Editing a Nanobody Against a Bacterial Sigma-70 Protein

On one helix of the target sat an arginine that two separate loops of the binder reached at once, and much of the interface was arranged around it. The target was the RNA polymerase subunit sigma-70 from Serinicoccus, possibly only one domain of it; proteins of this family help bacterial RNA polymerase recognize promoters. The binder was a nanobody, a single antibody domain of 122 residues that makes most of its contacts through three loops, CDR1, CDR2 and CDR3. Residues are numbered sequentially along each chain as shown.

Target sequence: MARAARPVDEDFARFVGAHQHTLQRAAYLLCGDRELARDLTQEALTRTAQRWHRVRDGLPLAYARRILYTVNVDRWRRTGPEVLTDTPPERASSGDDAWATSLAIRDALQQLPPRVRAVVVLRYVEDLDVATTAQTLGISDGTVKSQTSDGIRRLRELLTEVRTDA

Starting binder sequence: QVQLVESGGGVVQAGGSLRLSCAASGSPFLFLAMAWYRQAPGNVRRLVAAIKLANGATNYEDSVRGRFTISRDNAENTVSLQMNSLKPEDTAIYYCNVRAILLRLLRLYDSWGQGTQVTVSS

Predicted structure:
């Protein structure tokens, strides 16, 4: 007979509720495809659930992030460069240029090499420091720094077409 | 959010010179362009000069071309406007503007300084 809700189920459900959107957003910026981002996020959460007792009292979000990156890199290696099937889901309905800028940023990120893109996303979107980013990606601090610089330079070049006129 | 500090305004005789400076701060932002605008009494705010940070390309309003020079200082987040051969028509409030993207929010910011008065007397 199954017992009533266990504490681990409640804690994990709370973790998912708090962080699922953050992980899915990172996945989307890494892979460029909304449906694939959902699948990558689900895989990362599933693997986190399997290890929940080991990671719950540490840094479970960092653990989930490492899985997300690893699964995406492994997928990219097996399938090669991803072809974007659909760009935005709809025309930007938000005021100002916020939505149009988000699409331009997504598209510019997809022009970066996958490792450079991952470094930029972890450093600037996830706001991880150099050391944590290096541990997550399995590379040196120096490589994180150089790939950050390269990514930012490339993003500025790709995003130069953003209007500067008032 | 981006913070802008402007300096260098004041009163000067026609034919004189002033140098405006604007420092932008705030992290983490990807800065795209910096610009100076001006607003004379009863008029709309108009572009005076802009510089794109990716390649250093500049753009000037026709009435200031050859007299004003926009440049970046060594700090990259600081822009200056050297204004030479000033005319009474240049009298206005000068505003620093920064265009930047905050990658964390995927958002374009179009941020303005508080303005600095330039008055050119005949």
């Amino acid at each position: 007979m199954a017992r009533a809700a266990r504490p681990v189920d409640e804690d994990f459900a709370r973790f998912v509720g708090a962080h699922q959107h953050t992980l899915q957003r990172a996945a989307y910026l890494l892979c460029g495809d909304r449906e694939l981002a959902r699948d990558l996020t689900q895989e990362a959460l599933t693997r986190t659930a399997q290890r929940w007792h080991r990671v719950r009292d540490g840094l479970p979000l960092a653990y989930a992030r490492r899985i997300l990156y690893t699964v995406n890199v492994d997928r990219w290696r097996r399938t090669g460069p991803e072809v974007l099937t659909d760009t935005p889901p709809e025309r930007a309905s938000s005021g100002d240029d916020a939505w149009a800028t988000s699409l331009a940023i997504r598209d510019a990120l997809q022009q970066l090499p996958p490792r450079v893109r991952a470094v930029v996303v972890l450093r600037y979107v996830e706001d991880l420091d150099v050391a944590t980013t290096a541990q997550t990606l399995g590379i040196s601090d120096g490589t994180v720094k150089s790939q950050t610089s390269d990514g930012i330079r490339r993003l500025r070049e790709l995003l130069t077409e953003v209007r500067t006129d008032a | 959010q981006v913070q802008l500090v402007e300096s260098g305004g004041g009163v000067v005789q026609a034919g004189g010179s002033l140098r405006l400076s604007c420092a932008a701060s705030g992290s983490p932002f990807l800065f795209l362009a910096m610009a100076w605008y001006r607003q004379a009494p009863g008029n709309v705010r108009r572009l005076v000069a802009a510089i794109k940070l990716a390649n250093g390309a500049t753009n000037y309003e026709d009435s200031v071309r050859g007299r004003f020079t926009i440049s970046r200082d060594n700090a990259e987040n600081t822009v200056s406007l050297q204004m030479n051969s000033l005319k009474p028509e240049d009298t206005a409030i000068y505003y620093c503007n920064v265009r930047a993207i905050l990658l964390r929010l995927l958002r374009l910011y179009d941020s303005w300084g508080q303005g600095t008065q330039v008055t050119v007397s005949s």

The arginine was the target's Arg156. In the starting design, Leu30 of CDR1 and Ala54 of CDR2 lay against it, and the backbone of the binder's Phe31 formed a hydrogen bond to it. CDR3 covered the rest of the site. Its Leu103 rested on the target's Tyr124, Ile101 and Leu106 met a greasy patch around Ile105 and Leu29, Arg104 paired with the acidic Asp127, and Arg99 reached the loop around Arg163. The site was therefore mixed, with nonpolar patches lying among charges of both signs. Every structure and every binding result described here was computed; none was measured. Each variant was compared with the template, the best design up to that point.

The first variant carried asparagine in place of Pro28. This residue sat in CDR1, where the proline lay against the target's Tyr124. In terms of binding, the edit was predicted to be an improvement over the template. Asn28 kept the contact with Tyr124, and in CDR3 the binder's Leu106 gained a contact with the target's Arg106. The contacts at position 28 itself hardly changed, so they do not explain the gain. Asn28 became part of the template.

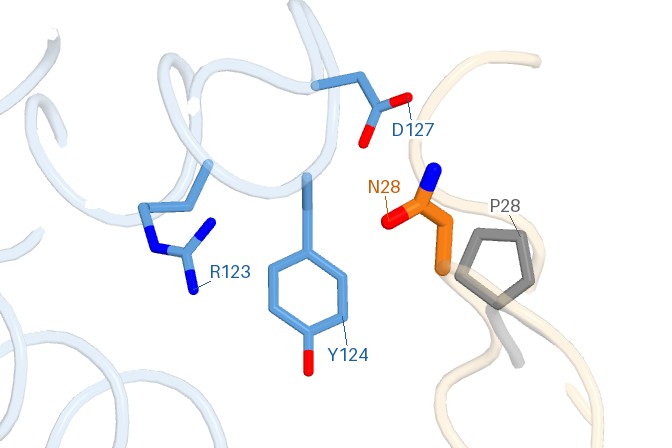
Asparagine in place of Pro28, with the old side chain in gray, the new one in orange and the target's Arg123, Tyr124 and Asp127 in blue. The close-ups each come from a single predicted structure, whose polar contacts are dashed; the discussion ignores those that don't recur across predictions.

Next came serine in place of Leu53. Leu53 belonged to CDR2 and only grazed the target's Arg156. Carrying this edit, the complex was predicted to be as stable as the template. Ser53 grazed Arg156 just as lightly. The binder settled slightly differently: its Ile101 gained a contact with the target's Leu159, while Leu106 lost its contacts with Arg25 and Arg106. A side chain that touched so little probably had little to lose. The template kept Leu53.

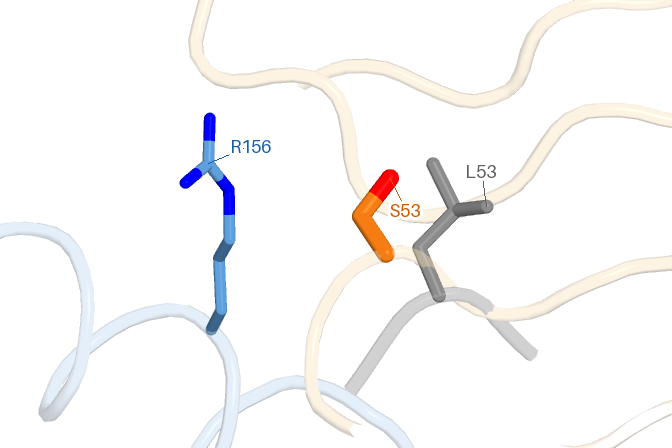
Serine in place of Leu53, near the target's Arg156.

The third variant returned to position 28, with aspartate in place of Asn28, the residue resting on Tyr124. It was predicted to bind the target far more weakly than the template. The model gave no reliable placement for Asp28, so its contacts cannot be described. Aspartate is close to asparagine in size but carries a negative charge, and repulsion from the target's nearby Asp127 is a likely reason. Asn28 stayed.

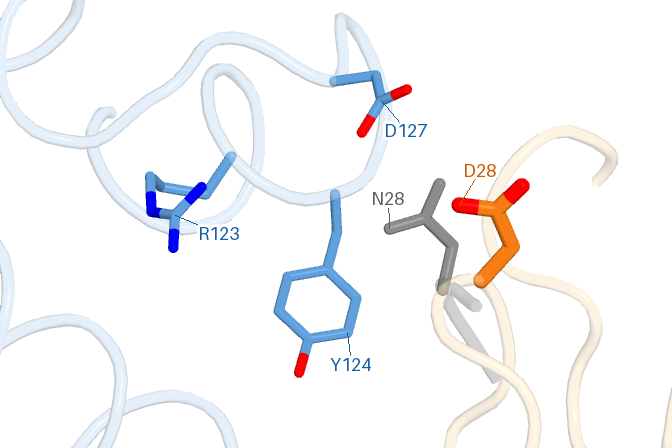
Aspartate in place of Asn28, laid onto the earlier design's pose, with the target's Arg123, Tyr124 and Asp127.

Isoleucine in place of Leu106 was a subtler edit. In CDR3, Leu106 lay among the target's Arg25, Leu29, Ser102, Ile105 and Arg106. The predicted affinity was compromised. Where Ile106 came to rest was uncertain. The two side chains are equally nonpolar and differ only in where they branch, so shape may have mattered, but the contacts do not settle the question. The template kept Leu106.

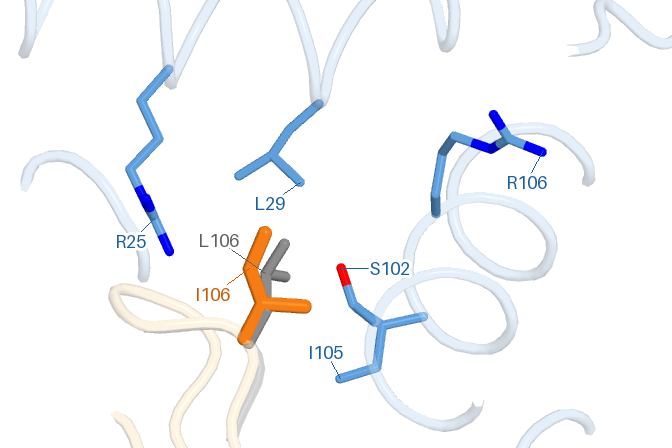
Isoleucine in place of Leu106, with the target's Arg25, Leu29, Ser102, Ile105 and Arg106.

The following variant combined three edits: aspartate in place of Ala54, tyrosine in place of Arg104 and tyrosine in place of Leu105. Ala54, in CDR2, had rested on the target's Arg156 and Glu157; Arg104 and Leu105, in CDR3, had each formed a backbone hydrogen bond to Arg25. Set against the template, the variant was predicted to be the weaker binder. Asp54 still touched Arg156 but no longer Glu157. Tyr104 lay against Asp127, and Tyr105 against Arg25, with a backbone-to-backbone hydrogen bond to Tyr124. The binder also shifted, and Leu106 gave up Arg25, Leu29 and Ile105 for Tyr124. That lost nonpolar contact may have contributed, though no single edit can be blamed. None was kept.

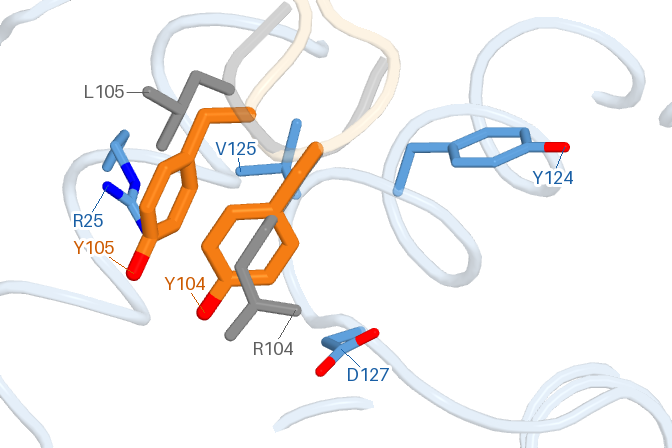
Tyrosines in place of Arg104 and Leu105, with the old binder laid onto the new pose and the target's Arg25, Tyr124, Val125 and Asp127.

Another triple variant placed serine at Leu30, serine at Leu32 and glycine at Leu108. In CDR1, Leu30 rested on the target's Leu155 and Arg156, and Leu32 on Arg156 and Leu159; Leu108, in CDR3, made only slight contact with Thr101. In terms of binding, the combination was predicted to be a large step backward from the template. The positions of all three new residues were too uncertain to interpret. Together the edits removed three nonpolar side chains, two of them from a partly nonpolar surface, which probably cost contact, but their separate effects are unknown. All three leucines remained.

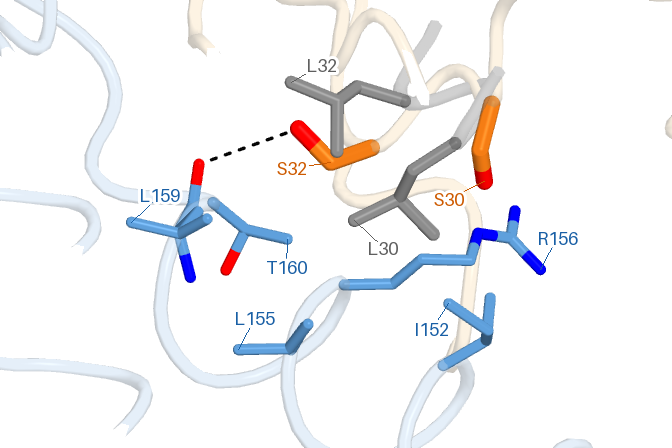
Serines in place of Leu30 and Leu32, with the target's Ile152, Leu155, Arg156, Leu159 and Thr160.

Serine in place of Arg99 tested the start of CDR3. The side chain of Arg99 formed a hydrogen bond to the backbone of the target's Arg163. Carrying this edit, the complex was predicted to be less stable than the template. No trustworthy contacts could be assigned to Ser99. Serine is much shorter than arginine and may not have spanned the same distance. Arg99 was retained.

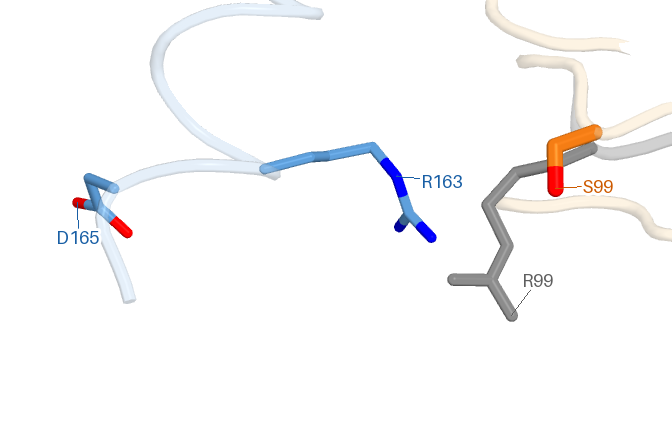
Serine in place of Arg99, with the target's Arg163 and Asp165.

The next variant carried tryptophan in place of Leu30, the CDR1 residue lying against Leu155 and Arg156. It was predicted to bind the target far less strongly than the template. The model left the location of Trp30 unresolved. Tryptophan is nonpolar too, but much bulkier than leucine, and the space may have been too small for it. Leu30 stayed in the template.

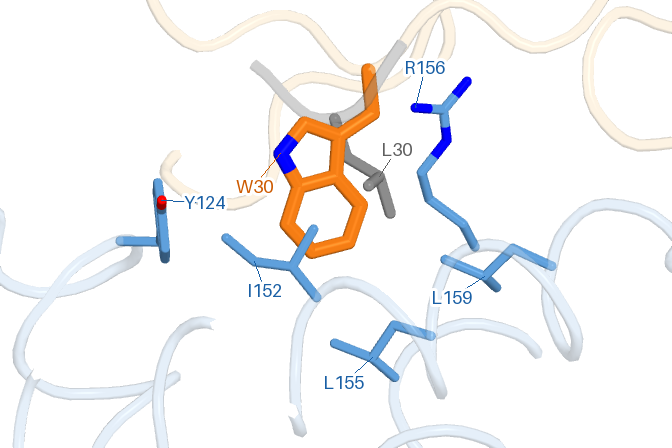
Tryptophan in place of Leu30, with the target's Tyr124, Ile152, Leu155, Arg156 and Leu159.

Three edits then came together: aspartate in place of Asn28, phenylalanine in place of Lys52 and leucine in place of Arg104. Asn28 touched Tyr124, Lys52 of CDR2 lay against Thr160, and Arg104 made its backbone hydrogen bond to Arg25. Predicted affinity was again compromised. Asp28 lay close to the target's Asp127, a pairing of like charges, and Phe52 held no lasting contact. Leu104 kept the backbone hydrogen bond and added contact with Val125, while Leu106 lost Arg106. The clash of charges is a plausible contributor, but the three effects cannot be separated. The template was unchanged.

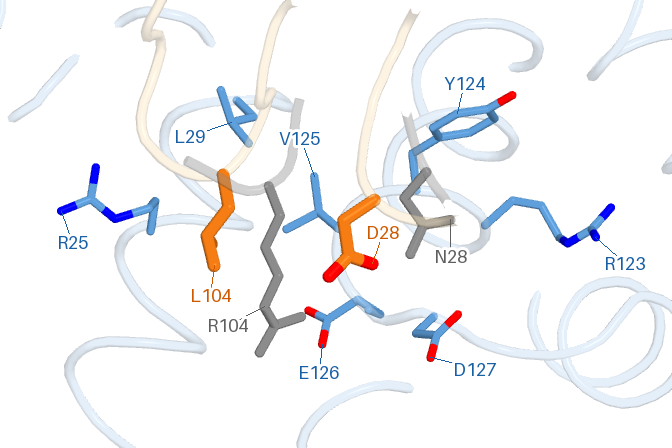
Aspartate in place of Asn28 and leucine in place of Arg104, with the target's Arg25, Leu29, Arg123, Tyr124, Val125, Glu126 and Asp127.

Threonine in place of Ile101 altered a CDR3 residue that rested on the target's Ile105. Compared with the template, this variant was predicted to be weaker. Thr101 could not be placed with any assurance. Threonine brings a hydroxyl group to a nonpolar neighbor, a likely reason for the loss. Ile101 was kept.

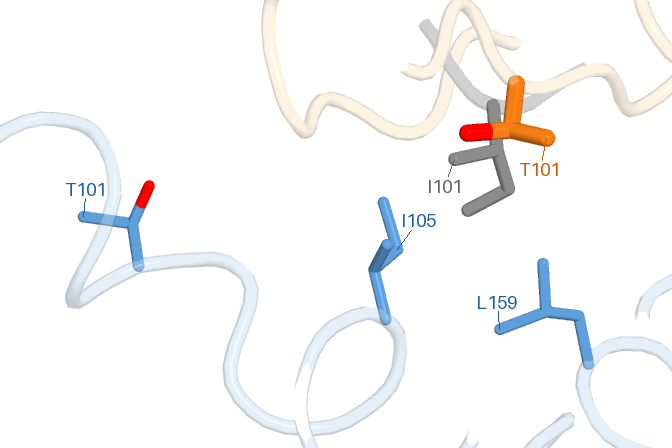
Threonine in place of Ile101, with the target's Thr101, Ile105 and Leu159.

A further triple variant had threonine in place of Phe31, asparagine in place of Leu103 and proline in place of Leu108. Phe31 supplied the backbone hydrogen bond to Arg156, Leu103 lay on Tyr124, and Leu108 lightly met Thr101. In terms of binding, the variant was predicted to be far behind the template. None of the new residues had a dependable position. Polar side chains had replaced nonpolar ones at positions 31 and 103, which may have weakened the fit, but the share of each edit is unknown. None was carried forward.

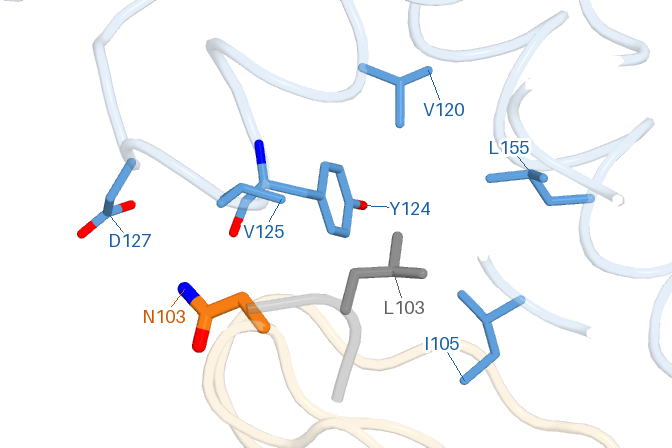
Asparagine in place of Leu103, laid onto the earlier design's pose, with the target's Ile105, Val120, Tyr124, Val125, Asp127 and Leu155.

Position 30 was then emptied, with glycine in place of Leu30 and its contacts with Leu155 and Arg156. Carrying this edit, the complex was predicted to be far less stable than the template. The model offered no firm position for Gly30. Glycine has no side chain with which to fill the space leucine had occupied, and this probably explains the loss. Leu30 remained.

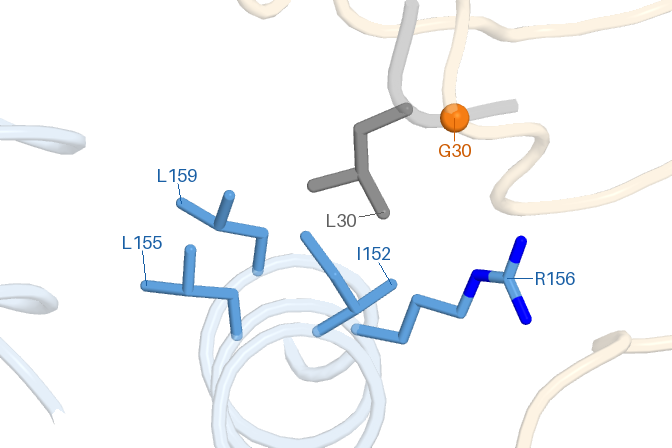
Glycine in place of Leu30, with the target's Ile152, Leu155, Arg156 and Leu159.

Glutamate in place of Leu106 put a negative charge where leucine had touched Arg25, Leu29, Ser102, Ile105 and Arg106. The variant was predicted to bind the target more strongly than the template. Glu106 formed salt bridges with both Arg25 and Arg106 and a hydrogen bond to Ser102, and it still lay against Ile105. Ile101 also gained contact with Leu159. Attraction between opposite charges is the likely reason. Glu106 joined Asn28 in the template.

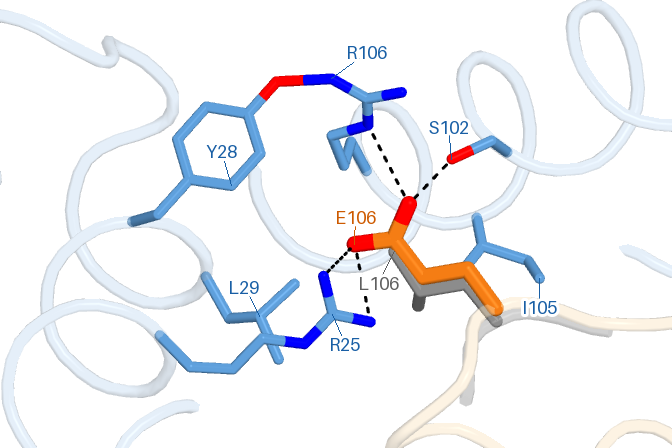
Glutamate in place of Leu106, with the target's Arg25, Tyr28, Leu29, Ser102, Ile105 and Arg106.

Serine in place of Phe29 changed a CDR1 residue that made only slight contact with Tyr124. Predicted affinity was improved. Ser29 touched Tyr124 just as slightly, but the side chain of neighboring Asn28 now formed a hydrogen bond to the backbone of the target's Arg123. That new bond may account for the gain. Ser29 entered the template.

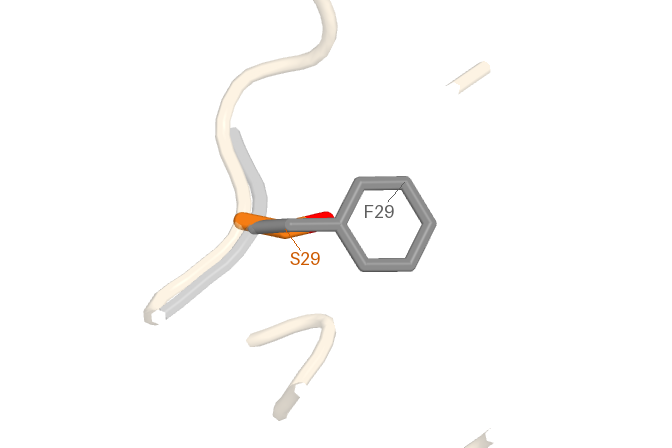
Serine in place of Phe29, with no target residue close enough to be drawn.

Asparagine in place of Arg99 revisited the side chain that bonded to the backbone of Arg163. Compared with the template, the variant was predicted to be weaker. Asn99 only skimmed Arg163 and Thr164, and the binder's Lys52 lost a salt bridge with the target's Glu161. Asparagine is polar but, like serine, shorter than arginine, so reach again seems a reasonable explanation. Arg99 stayed.

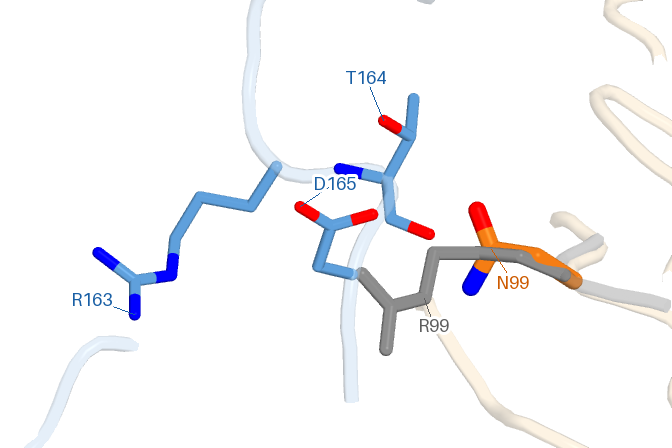
Asparagine in place of Arg99, with the target's Arg163, Thr164 and Asp165.

Asparagine in place of Phe31 tested the CDR1 residue whose backbone bonded to Arg156. In terms of binding, it was predicted to be a large step backward from the template. The placement of Asn31 was too doubtful to show whether the bond survived. A polar side chain probably suited this position poorly. Phe31 was left in place.

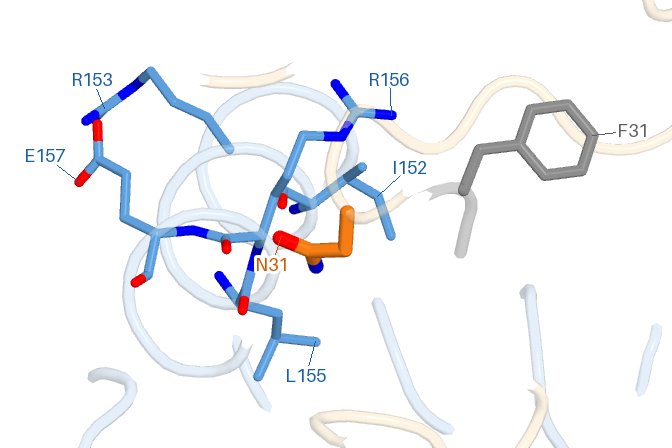
Asparagine in place of Phe31, laid onto the earlier design's pose, with the target's Ile152, Arg153, Leu155, Arg156 and Glu157.

The next variant joined valine in place of Phe31, serine in place of Leu102 and aspartate in place of Leu105. Phe31 held its backbone bond to Arg156, Leu102 had no lasting contact with the target, and Leu105 only brushed Arg25. Carrying these edits, the complex was predicted to be more stable than the template. Val31 preserved the backbone bond, Ser102 remained free of contact, and Asp105 still brushed Arg25. The side chain of Arg104 gained a hydrogen bond to the backbone of Val125, whereas Lys52 lost its salt bridge with Glu161. The new bond may have helped, but the gain belongs to the three edits jointly. All three were carried forward.

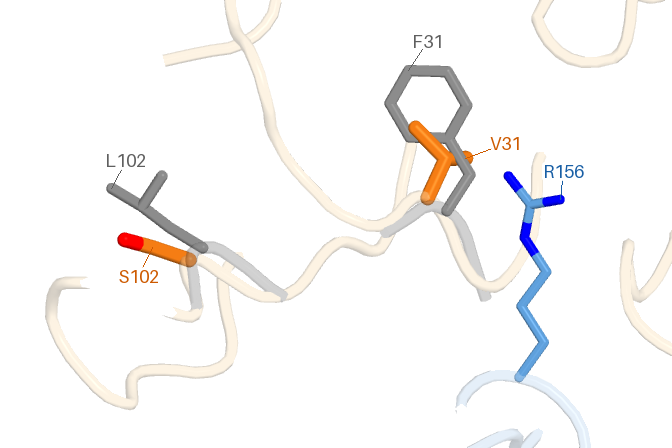
Valine in place of Phe31 and serine in place of Leu102, with the target's Arg156.

Leucine in place of Lys52 altered the CDR2 residue resting on Thr160. The variant was predicted to bind far less strongly than the template. Leu52 had no position that could be trusted. Leucine lacks lysine's positive charge, which may have been useful near the acidic Glu161. Lys52 was kept.

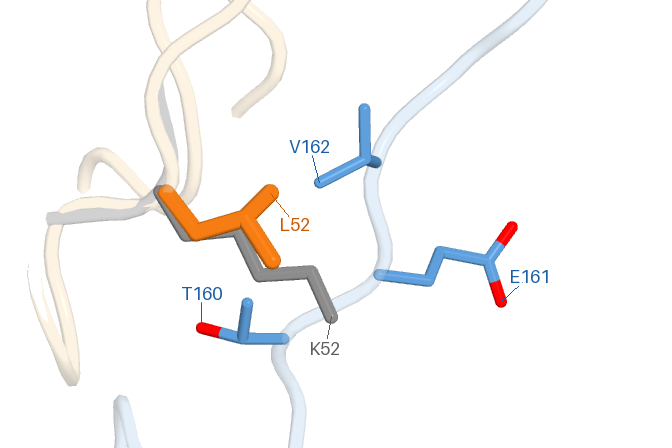
Leucine in place of Lys52, laid onto the earlier design's pose, with the target's Thr160, Glu161 and Val162.

The overall best design was therefore the template that entered this last comparison. It carried Asn28, Ser29, Val31, Ser102, Asp105 and Glu106, and was predicted to bind far more strongly than the starting design.

Final binder sequence: QVQLVESGGGVVQAGGSLRLSCAASGSNSLVLAMAWYRQAPGNVRRLVAAIKLANGATNYEDSVRGRFTISRDNAENTVSLQMNSLKPEDTAIYYCNVRAISLRDERLYDSWGQGTQVTVSS

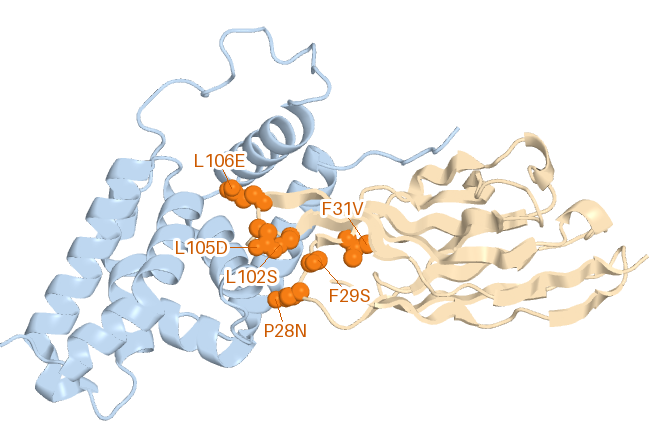
The whole final complex, with the target in pale blue, the binder in pale orange and the side chains that differ from the start as orange spheres.

What the predictions favored at this target was a set of nonpolar contacts framed by well-placed polar and charged ones. In CDR1, position 30 called for a leucine against Ile152, Leu155 and Arg156; both the bulkier tryptophan and the empty glycine were predicted to be much worse. Position 31 supplied a backbone bond to Arg156 and accepted phenylalanine or, alongside two other edits, valine; asparagine was strongly disfavored. Position 28 favored asparagine, which reached Tyr124, Asp127 and the backbone of Arg123. Aspartate there was best avoided, because it brought a negative charge toward Asp127.

In CDR3, position 101 favored isoleucine against Ile105 and Leu159, and position 99 favored the long arginine over serine or asparagine. Position 106 favored glutamate, which in the final design paired with Arg106 and bonded to Ser102; leucine was predicted to be weaker there, and isoleucine weaker still. An acid was thus welcome beside the target's arginines but not beside its aspartate. Leu103 on Tyr124 and Arg104 near Arg25 and Val125 also appeared to carry the interface, although their replacements were tried only in combinations. In CDR2, position 52 favored lysine over leucine, while position 53 tolerated serine as readily as leucine. One blemish remained: the binder's Arg72 lay close to the target's Arg156, and like charges so near each other are generally best avoided.